Mutating an antibody against a Polaribacter vadi POTRA domain-containing protein

The target, a POTRA domain-containing protein from Polaribacter vadi, possibly a single domain of it: MEAQKTVKTLTEQKLFVFPDTILIRINVLSSKKFNQNLFEEMGLLNSEQITAEINKLDNIKIIHRKNSDKNELIDFKYIEVYERNTYTELKSKILNKSPSVIEKIVINNFHNYKIEVEKNAIEESKKELISTLNKKGLELVGFHKITEIEQKKNIKINYDSISSPLDFKSVLKQTFNEYNYKGYLLNEKGEIILKKKFEVEWFIKQKK

The starting Fv, with heavy chain (HC) and light chain (LC) each numbered sequentially: VH: QVQLQQSGPELEKPGASVKISCKASGYTFTDYFMNWVKQSHGKSLEWIGLINPANGNTSYNQKFRGKATLTVDKSSSTAYMDLLSLTSEDSAVYFCARANPYLVSFDYWGSGTPVTVSS VL: DIELTQSPAIMSASPGEKVTMTCSASSSVNVIHWYQQKSGTSPKRWIYDDSRLASGVPGRFSGSGSGNSYSLTISSVEAEDDATYYCQQLHKSRITFGSGTKVEIK

Backbone model:
């Protein structure tokens, strides 16, 4: 009979997500005609040094592949990383000392992160409203709905590339040119940032 | 397409300094070394130095230490060379060239910046 | 530093001739690259890693050699080959260019 009163809030939620797998390709010289003195001056690692440094790391897999293009003097090292601490160490000791690094991510159950940012938005909205409503003699009755608001400046993730795990062989068939960059930046800890804005609406009533 | 666009000609007096720029496009700036080469009129090519744009590390021809300083601005994909305490011996065309970090071959070159030092 | 001496300094050739120029190093080097420079222009990478042709370089060009002696050969010169050719080496962080061979096509 009587129209139910509601209130709305706007909230922005940010979630740092470490992928289930980070897949990395590093270009290395296939020829033994490298100049070690220059590499050291330029702050670069050679292929043997890269392998030696990676072998010191736990829970990491590396595969060396020869380039099928006979006119290229570049081979590939493919690396799978599963843990944040391993990625951070790899980044500082190896990736920052290697040219031509390509990174891809695999996130299993990406849907769960969407649920988490929504839950966080609802909780933050409730927290924001309680004191304001109490001062006005109002109280929250219950959650009504949540609506995602599209943001033009958000960094977008290509969901097709992260919807399922890729095995290492599947990644090894893909070259630098097959994955024209579009879409995500890893921070120094190997995380992506999911940033969402929501409108959260609550039922309210007058306090006695 | 890889392009290296160099700043225009310079005319200077002895004792002055000059800063030459090389703006890179068409590739990932930090994946390749940037090299600088001097060519005096009617003479061969003379290597000045290399810079790794990813970290700022440099390697210089000893002849040019104290004469040339190489820097980069990663945000603008631009390499710079400062020439100090100019003399008539510094009159030349100066090239930037992208260097393959593995074999150090110079696969793309800028158009050159003429520098003239007149007494 | 390793000095690269190119011979001859200047040569003339008629279209269709085979020409060979040399790059001699003062001590053994591991790799030589070659550049073509036409008057008033920037050098272009021509041959790299001793014998590999850069993209767009005609098949009449070849590179060979090892140690302290390297050669660039044009099997049948054409008018467009009129240029100066420079060799370049890298040894212990030291890069040097050769003295150059100017090829003039009649």
């Amino acid at each position: 009979m009587e129209a139910q009163k509601t209130v709305k809030t706007l909230t922005e939620q940010k979630l740092f997500v470490f992928p289930d797998t980070i897949l990395i390709r590093i270009n290395v010289l296939s020829s033994k005609k490298f100049n070690q003195n220059l590499f050291e001056e330029m702050g670069l690692l050679n292929s043997e040094q890269i392998t030696a440094e990676i072998n010191k790391l736990d829970n990491i897999k590396i595969i060396h592949r020869k380039n099928s293009d006979k006119n290229e003097l570049i081979d590939f090292k493919y690396i799978e990383v599963y843990e944040r601490n391993t990625y951070t160490e790899l980044k500082s000791k190896i990736l920052n000392k290697s040219p031509s690094v390509i990174e891809k991510i695999v996130i299993n159950n990406f849907h769960n992160y969407k649920i988490e940012v929504e839950k966080n938005a609802i909780e933050e909205s409730k927290k924001e409203l309680i004191s304001t409503l109490n001062k006005k003699g109002l109280e929250l009755v219950g959650f009504h709905k949540i609506t995602e608001i599209e943001q033009k400046k958000n960094i977008k993730i290509n969901y097709d590339s992260i919807s399922s795990p890729l095995d290492f062989k599947s990644v090894l068939k893909q070259t630098f040119n097959e994955y024209n960059y579009k879409g995500y930046l890893l921070n120094e800890k190997g995380e992506i940032i999911l940033k969402k804005k929501f409108e959260v609406e609550w039922f309210i009533k007058q306090k006695k | 397409q890889v392009q290296l666009q160099q700043s225009g000609p310079e005319l200077e007096k002895p004792g002055a300094s000059v800063k030459i720029s090389c703006k890179a496009s068409g590739y990932t700036f930090t994946d390749y070394f940037m090299n600088w080469v001097k060519q005096s009129h009617g003479k061969s090519l003379e290597w000045i130095g290399l810079i790794n744009p990813a970290n700022g590390n440099t390697s210089y021809n000893q002849k040019f230490r104290g004469k040339a300083t190489l820097t980069v601005d990663k945000s603008s994909s631009t390499a710079y060379m400062d020439l100090l305490s100019l003399t008539s011996e510094d009159s030349a065309v100066y090239f930037c060239a992208r260097a393959n970090p593995y074999l150090v071959s110079f696969d793309y070159w800028g158009s050159g910046t003429p520098v003239t030092v007149s007494s | 530093d390793i000095e690269l001496t190119q011979s001859p300094a200047i040569m003339s050739a008629s279209p269709g001739e085979k020409v060979t120029m040399t790059c001699s190093a003062s001590s053994s080097v591991n790799v030589i690259h070659w550049y073509q420079q036409k008057s008033g222009t920037s050098p272009k990478r021509w041959i790299y890693d001793d014998s590999r042709l850069a993209s767009g370089v005609p098949g009449r060009f070849s590179g060979s050699g090892s140690g302290n002696s390297y050669s660039l050969t044009i099997s049948s010169v054409e008018a467009e080959d009129d240029a100066t050719y420079y060799c370049q080496q890298l040894h212990k962080s030291r890069i040097t260019f050769g003295s150059g061979t100017k090829v003039e096509i009649k």

All structures and effects described here come from computer prediction rather than measurement.

Trial 1. HC N57V + Y102F ranks lower than the starting design. In CDR-H2, valine still lies against target M42 but cannot make asparagine's hydrogen bond to the target E41 backbone. In CDR-H3, phenylalanine stays among target N27, V28, L29, F39 and P99, but loses I74 and the bond to the N27 backbone. Either mutation could be responsible.

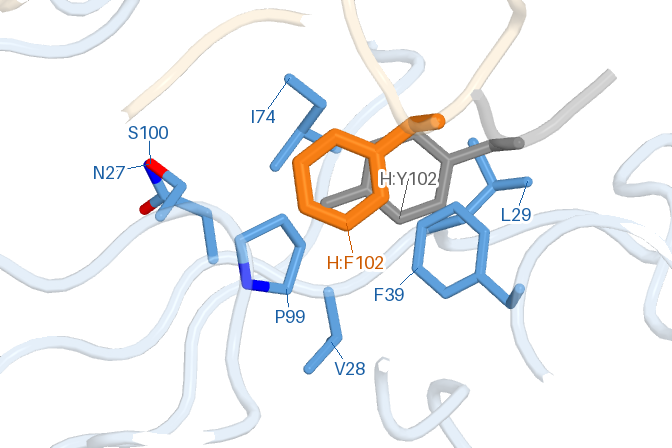
HC Y102F beside target N27, V28, L29, F39 and P99, with the old side chain gray, the new one orange and the target blue. Here and below, any dashes link polar atoms that lie close in one sampled model; the description keeps to bonds found in a majority of the models.

Trial 2. HC D31T + P101I leaves the ranking about the same, so the starting design stays. Isoleucine takes over proline's contact with target P99, one nonpolar side chain standing in for another. In CDR-H1, threonine gives up aspartate's contact with target S100, which seems dispensable.

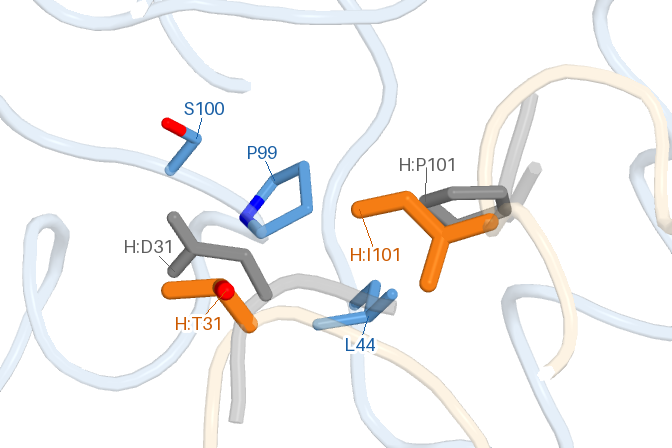
HC D31T and P101I with target L44, P99 and S100.

Trial 3. HC L50F + S59Y is predicted to impair binding severely. Originally, HC L50 rests on target L38 and HC S59 hydrogen-bonds to target E41. The variant cannot be placed reliably, so its contacts are unknown, but the aromatic rings may be too bulky beside this target helix.

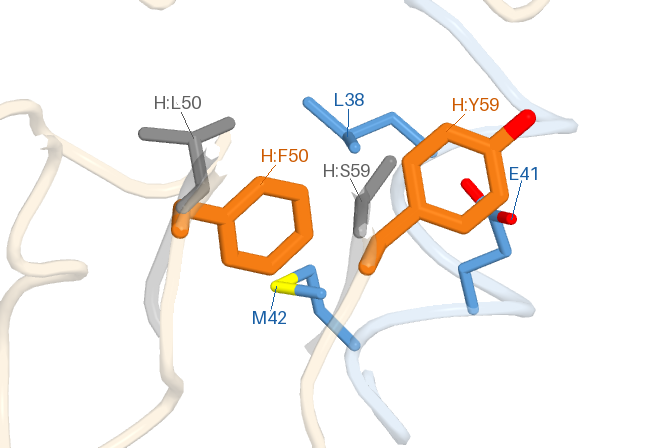
HC L50F and S59Y, laid onto the earlier pose, with target L38, E41 and M42.

Trial 4. HC N57Y + Y102R ranks lower, and its position on the target is uncertain. It removes the asparagine that bonds to target E41 and puts a charge where a ring meets target V28, L29, F39 and I74. That greasy patch is probably a poor home for arginine.

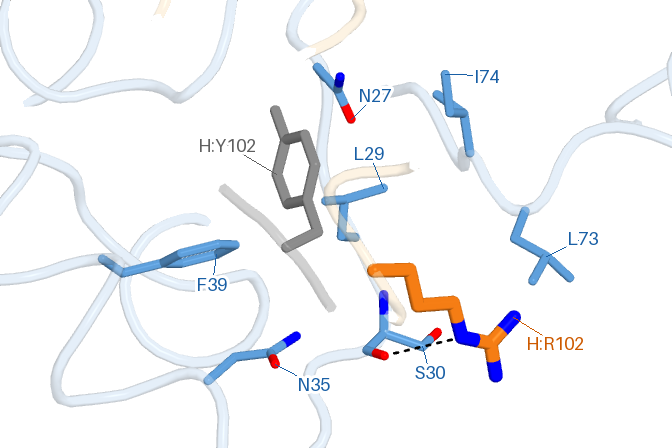
HC Y102R near target N27, L29, F39 and I74.

Trial 5. With HC V104L + LC R52Y, the ranking falls. Leucine keeps valine's contact with target L38. In CDR-L2, tyrosine lies against target K70 and N71, losing arginine's bond to the K70 backbone and its contact with L73. The antibody also shifts, and HC Y102 loses its hold on target N27's backbone and on V28, so the cost may be spread across the interface.

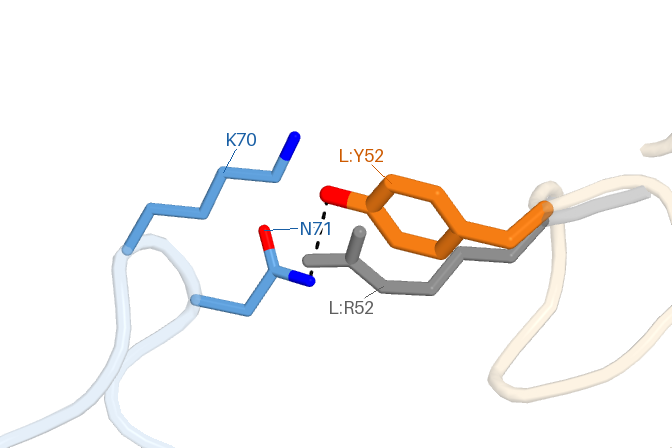
LC R52Y with target K70 and N71, the old binder laid onto the new pose.

Trial 6. HC T58P + P101L is predicted to impair binding. Leucine still meets target P99, and HC position 58 only grazes target E41 and M42 before and after. However, neighboring HC N57 loses its bond to the E41 backbone. Proline restricts backbone shape and may disturb that part of CDR-H2.

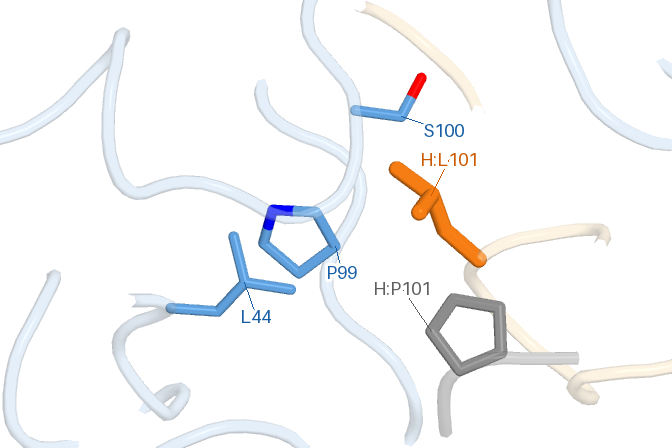
HC P101L with target L44, P99 and S100.

Trial 7. HC F33L + N55F ranks far lower, with no dependable binding geometry. In CDR-H1, HC F33 had covered target L38, M42 and L44, while HC N55 bonded to the M42 backbone. Leucine offers less surface and phenylalanine cannot make that bond, so both may weaken the grip around M42.

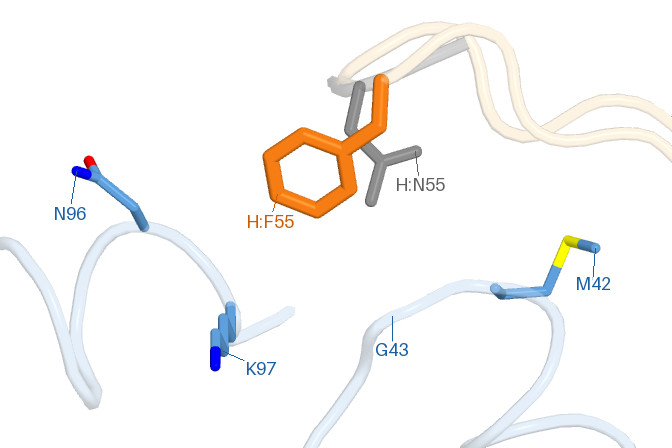
HC N55F near target M42, G43, N96 and K97.

Trial 8. HC A99S + Y102F is predicted to improve binding and becomes the best design so far. Phenylalanine keeps target N27, V28, L29, I74 and P99 and adds S100, while giving up F39 and the bond to N27. HC position 99 makes no lasting target contact, so serine could act through loop shape. Since Y102F also appears in trial 1, its partner mutation or HC N57 evidently matters.

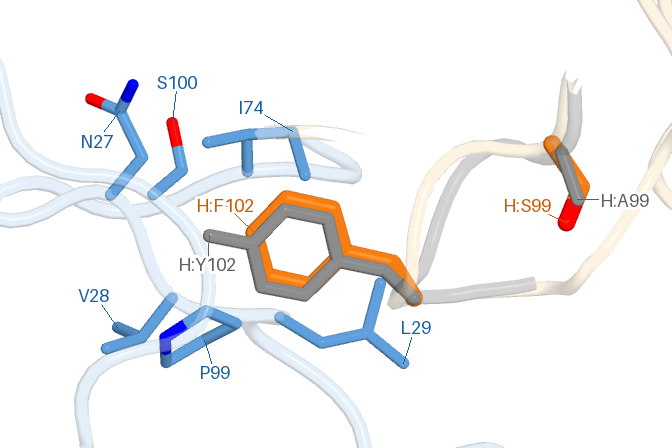
HC A99S and Y102F with target N27, V28, L29, I74, P99 and S100, the old binder laid onto the new pose.

Trial 9. HC S59K + LC Y48G ranks far below the new best design so far. Lysine replaces serine's hydrogen bond to target E41 with a salt bridge. Yet the antibody shifts, parting HC L50 from target L38 and HC P101 from target P99. Framework residue LC Y48 hardly reaches the target in the best design so far, but removing its ring may undermine nearby loops. A new salt bridge does not guarantee a gain.

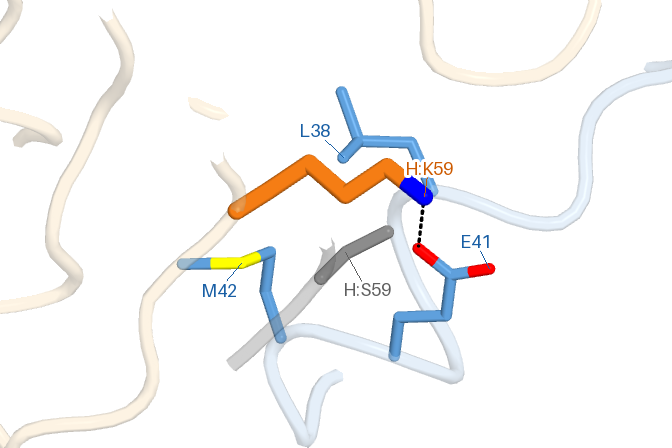
HC S59K with target L38, E41 and M42.

Trial 10. HC Y27S + LC S93L brings a steep drop in rank. In CDR-L3, serine's hydrogen bonds to target E41 and the L38 backbone give way to leucine pressing against N37, L38 and E41, where it may be too bulky. HC Y27 has no stable target contact but may support CDR-H1 from within.

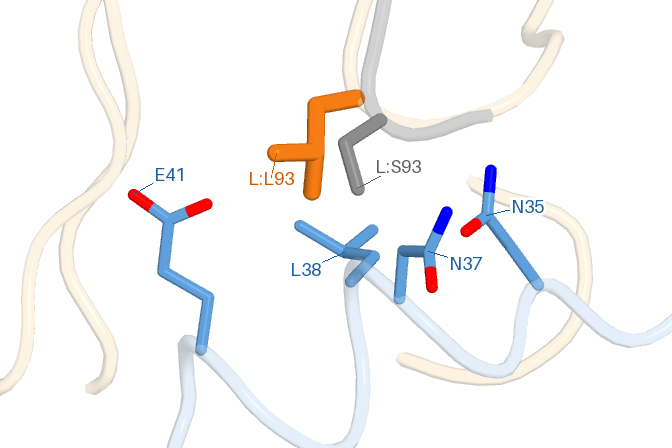
LC S93L with target N35, N37, L38 and E41.

Trial 11. HC N55R + S59A is predicted to impair binding greatly. The long arginine bonds to the backbone of target N96 instead of M42, and alanine cannot hydrogen-bond to target E41. HC N52 lets go of M42 as well. One reading is that short polar side chains hold this end of the target helix cooperatively.

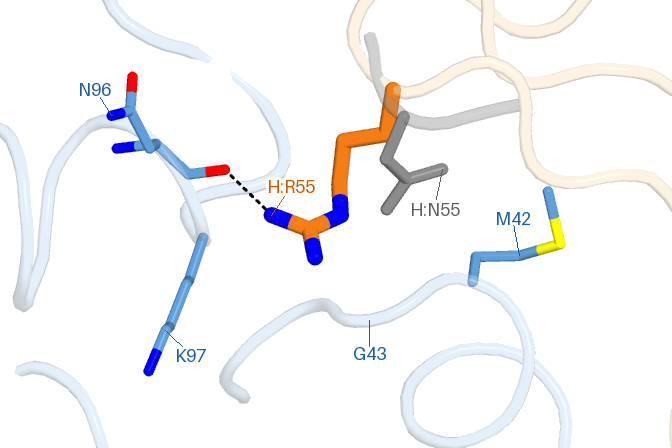
HC N55R with target M42, G43, N96 and K97.

Trial 12. HC N52L + F102Y ranks lower. Leucine touches target L44 in place of asparagine's bond to the M42 backbone. The antibody shifts, and HC N57 switches its bond from target E41 to M42. The restored tyrosine regains target F39 but loses N27, V28 and S100, so both loops are disturbed.

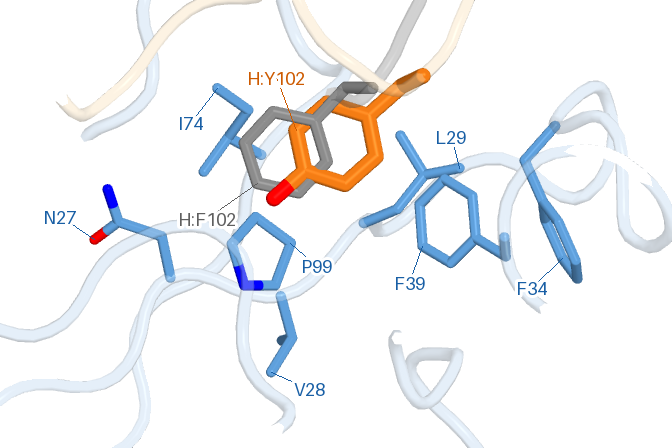
HC F102Y among target N27, V28, L29, F39, I74 and P99.

Trial 13. HC F102Y + LC R52K also lowers the ranking. Tyrosine again picks up target F39 while losing N27 and S100, and its hydroxyl finds no bonding partner on the target. Lysine keeps the charge at an LC position that now only brushes the target. This suggests that phenylalanine fits the patch better, though it is not tested alone.

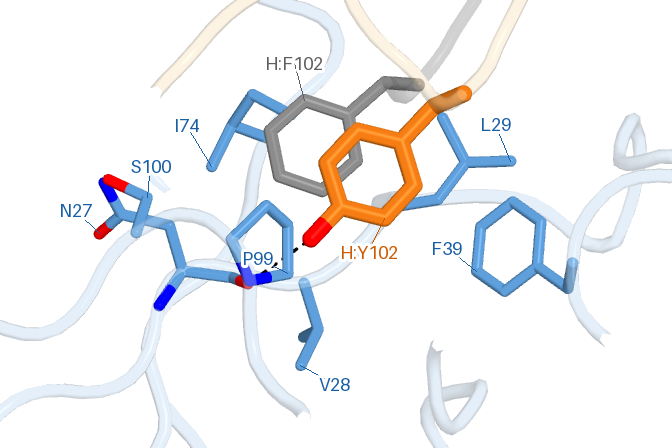
HC F102Y with target N27, V28, L29, F39, P99 and S100.

Trial 14. HC N100D + LC S93P ranks higher and is carried forward as the best design so far. Neither new residue holds a steady target contact: asparagine had only skimmed target P165, and proline gives up serine's bonds to L38 and E41. The gains lie elsewhere, as HC L103 and LC V31 meet target K33 and the LC H91 backbone bonds to target N35. Proline may reshape CDR-L3, and aspartate may suit the lysine-rich target, but their effects cannot be separated.

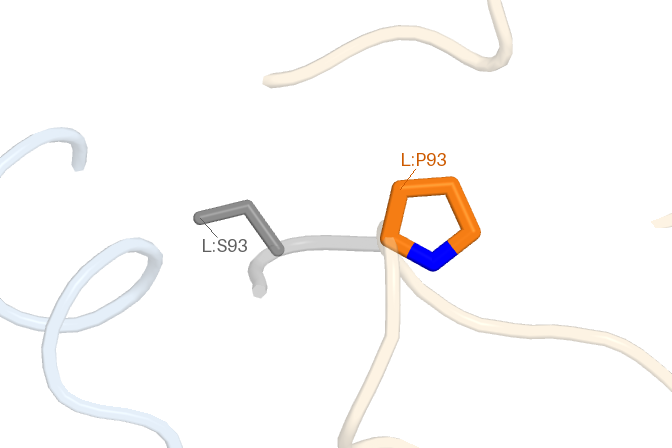
LC S93P, the old binder laid onto the new pose, with no target residue close enough to be drawn.

Trial 15. For HC P101T + F102H, predicted binding is far weaker. Threonine keeps target P99 and adds L44. Histidine bonds to the target L29 backbone but leaves N27, V28, I74 and S100, and HC L103 slips off L29. A smaller, more polar ring probably covers this patch too poorly for a hydrogen bond to compensate.

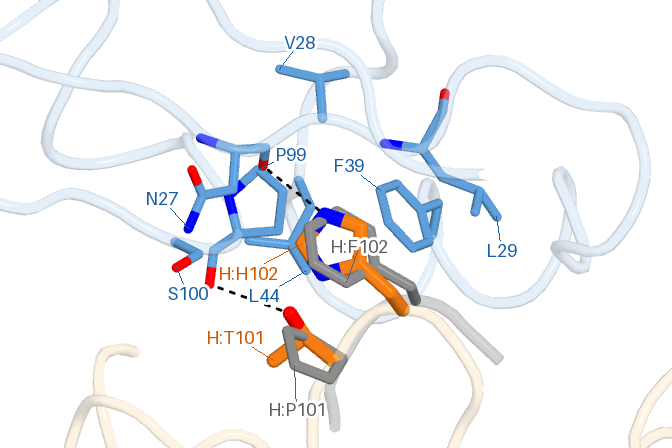
HC P101T and F102H with target N27, V28, L29, L44 and P99.

Trial 16. HC N52T + LC R94T ranks far lower. The HC threonine still touches target M42 but no longer bonds to its backbone, and the LC threonine loses arginine's salt bridge to target E41. HC F33 also parts from M42. The likely cost is a loosened hold on the helix from both chains.

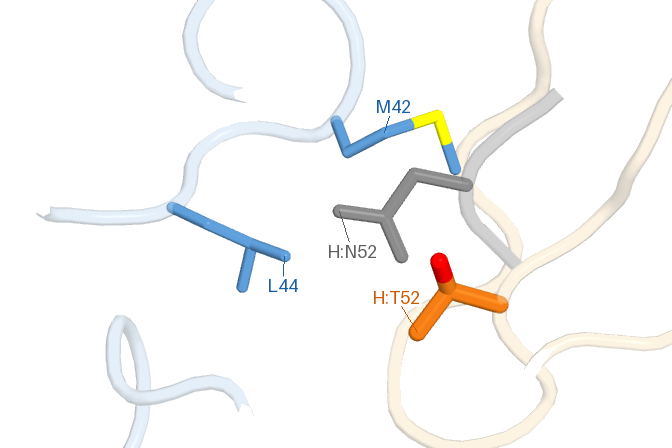
HC N52T with target M42 and L44.

The best design overall comes from trial 14 and carries HC A99S + N100D + Y102F and LC S93P. It ranks far above the start, with moderate confidence in its predicted interface.

Final sequence: VH: QVQLQQSGPELEKPGASVKISCKASGYTFTDYFMNWVKQSHGKSLEWIGLINPANGNTSYNQKFRGKATLTVDKSSSTAYMDLLSLTSEDSAVYFCARSDPFLVSFDYWGSGTPVTVSS VL: DIELTQSPAIMSASPGEKVTMTCSASSSVNVIHWYQQKSGTSPKRWIYDDSRLASGVPGRFSGSGSGNSYSLTISSVEAEDDATYYCQQLHKPRITFGSGTKVEIK

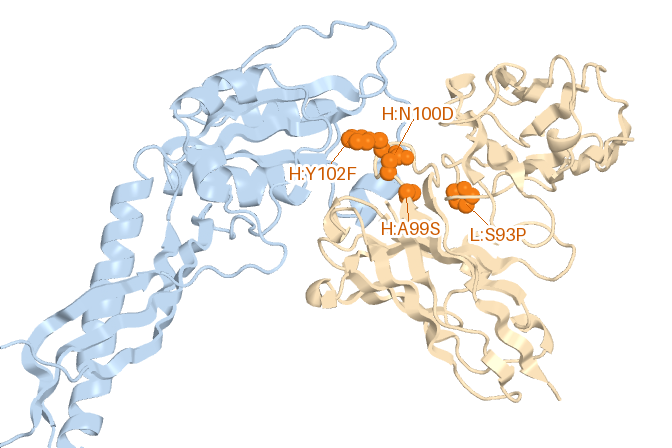
The whole final complex, with the target pale blue, the binder pale orange and the side chains that differ from the start as orange spheres.

The predictions favor a nonpolar aromatic ring at HC 102 against target V28, L29, I74 and P99, flanked by HC P101 and L103. Around target L38, M42 and L44, they favor hydrophobic cover from HC F33 and L50. Short polar side chains complete that grip: HC N52, N55 and N57 bond to the backbone of target M42 and E41, and HC S59 to the E41 side chain. Opposite charges pair LC R94 with target E41, and LC D49 and D50 with target K33, while the CDR-L3 backbone bonds to target N35.

The predictions disfavor variants with histidine or arginine at HC 102, with replacements for the CDR-H2 asparagines or HC S59, or with large aromatics such as HC Y27 and LC Y48 cut down. Because every trial pairs mutations, these preferences are inferences. Both predicted gains include residues without steady target contact, so positions that may shape a loop also deserve attention.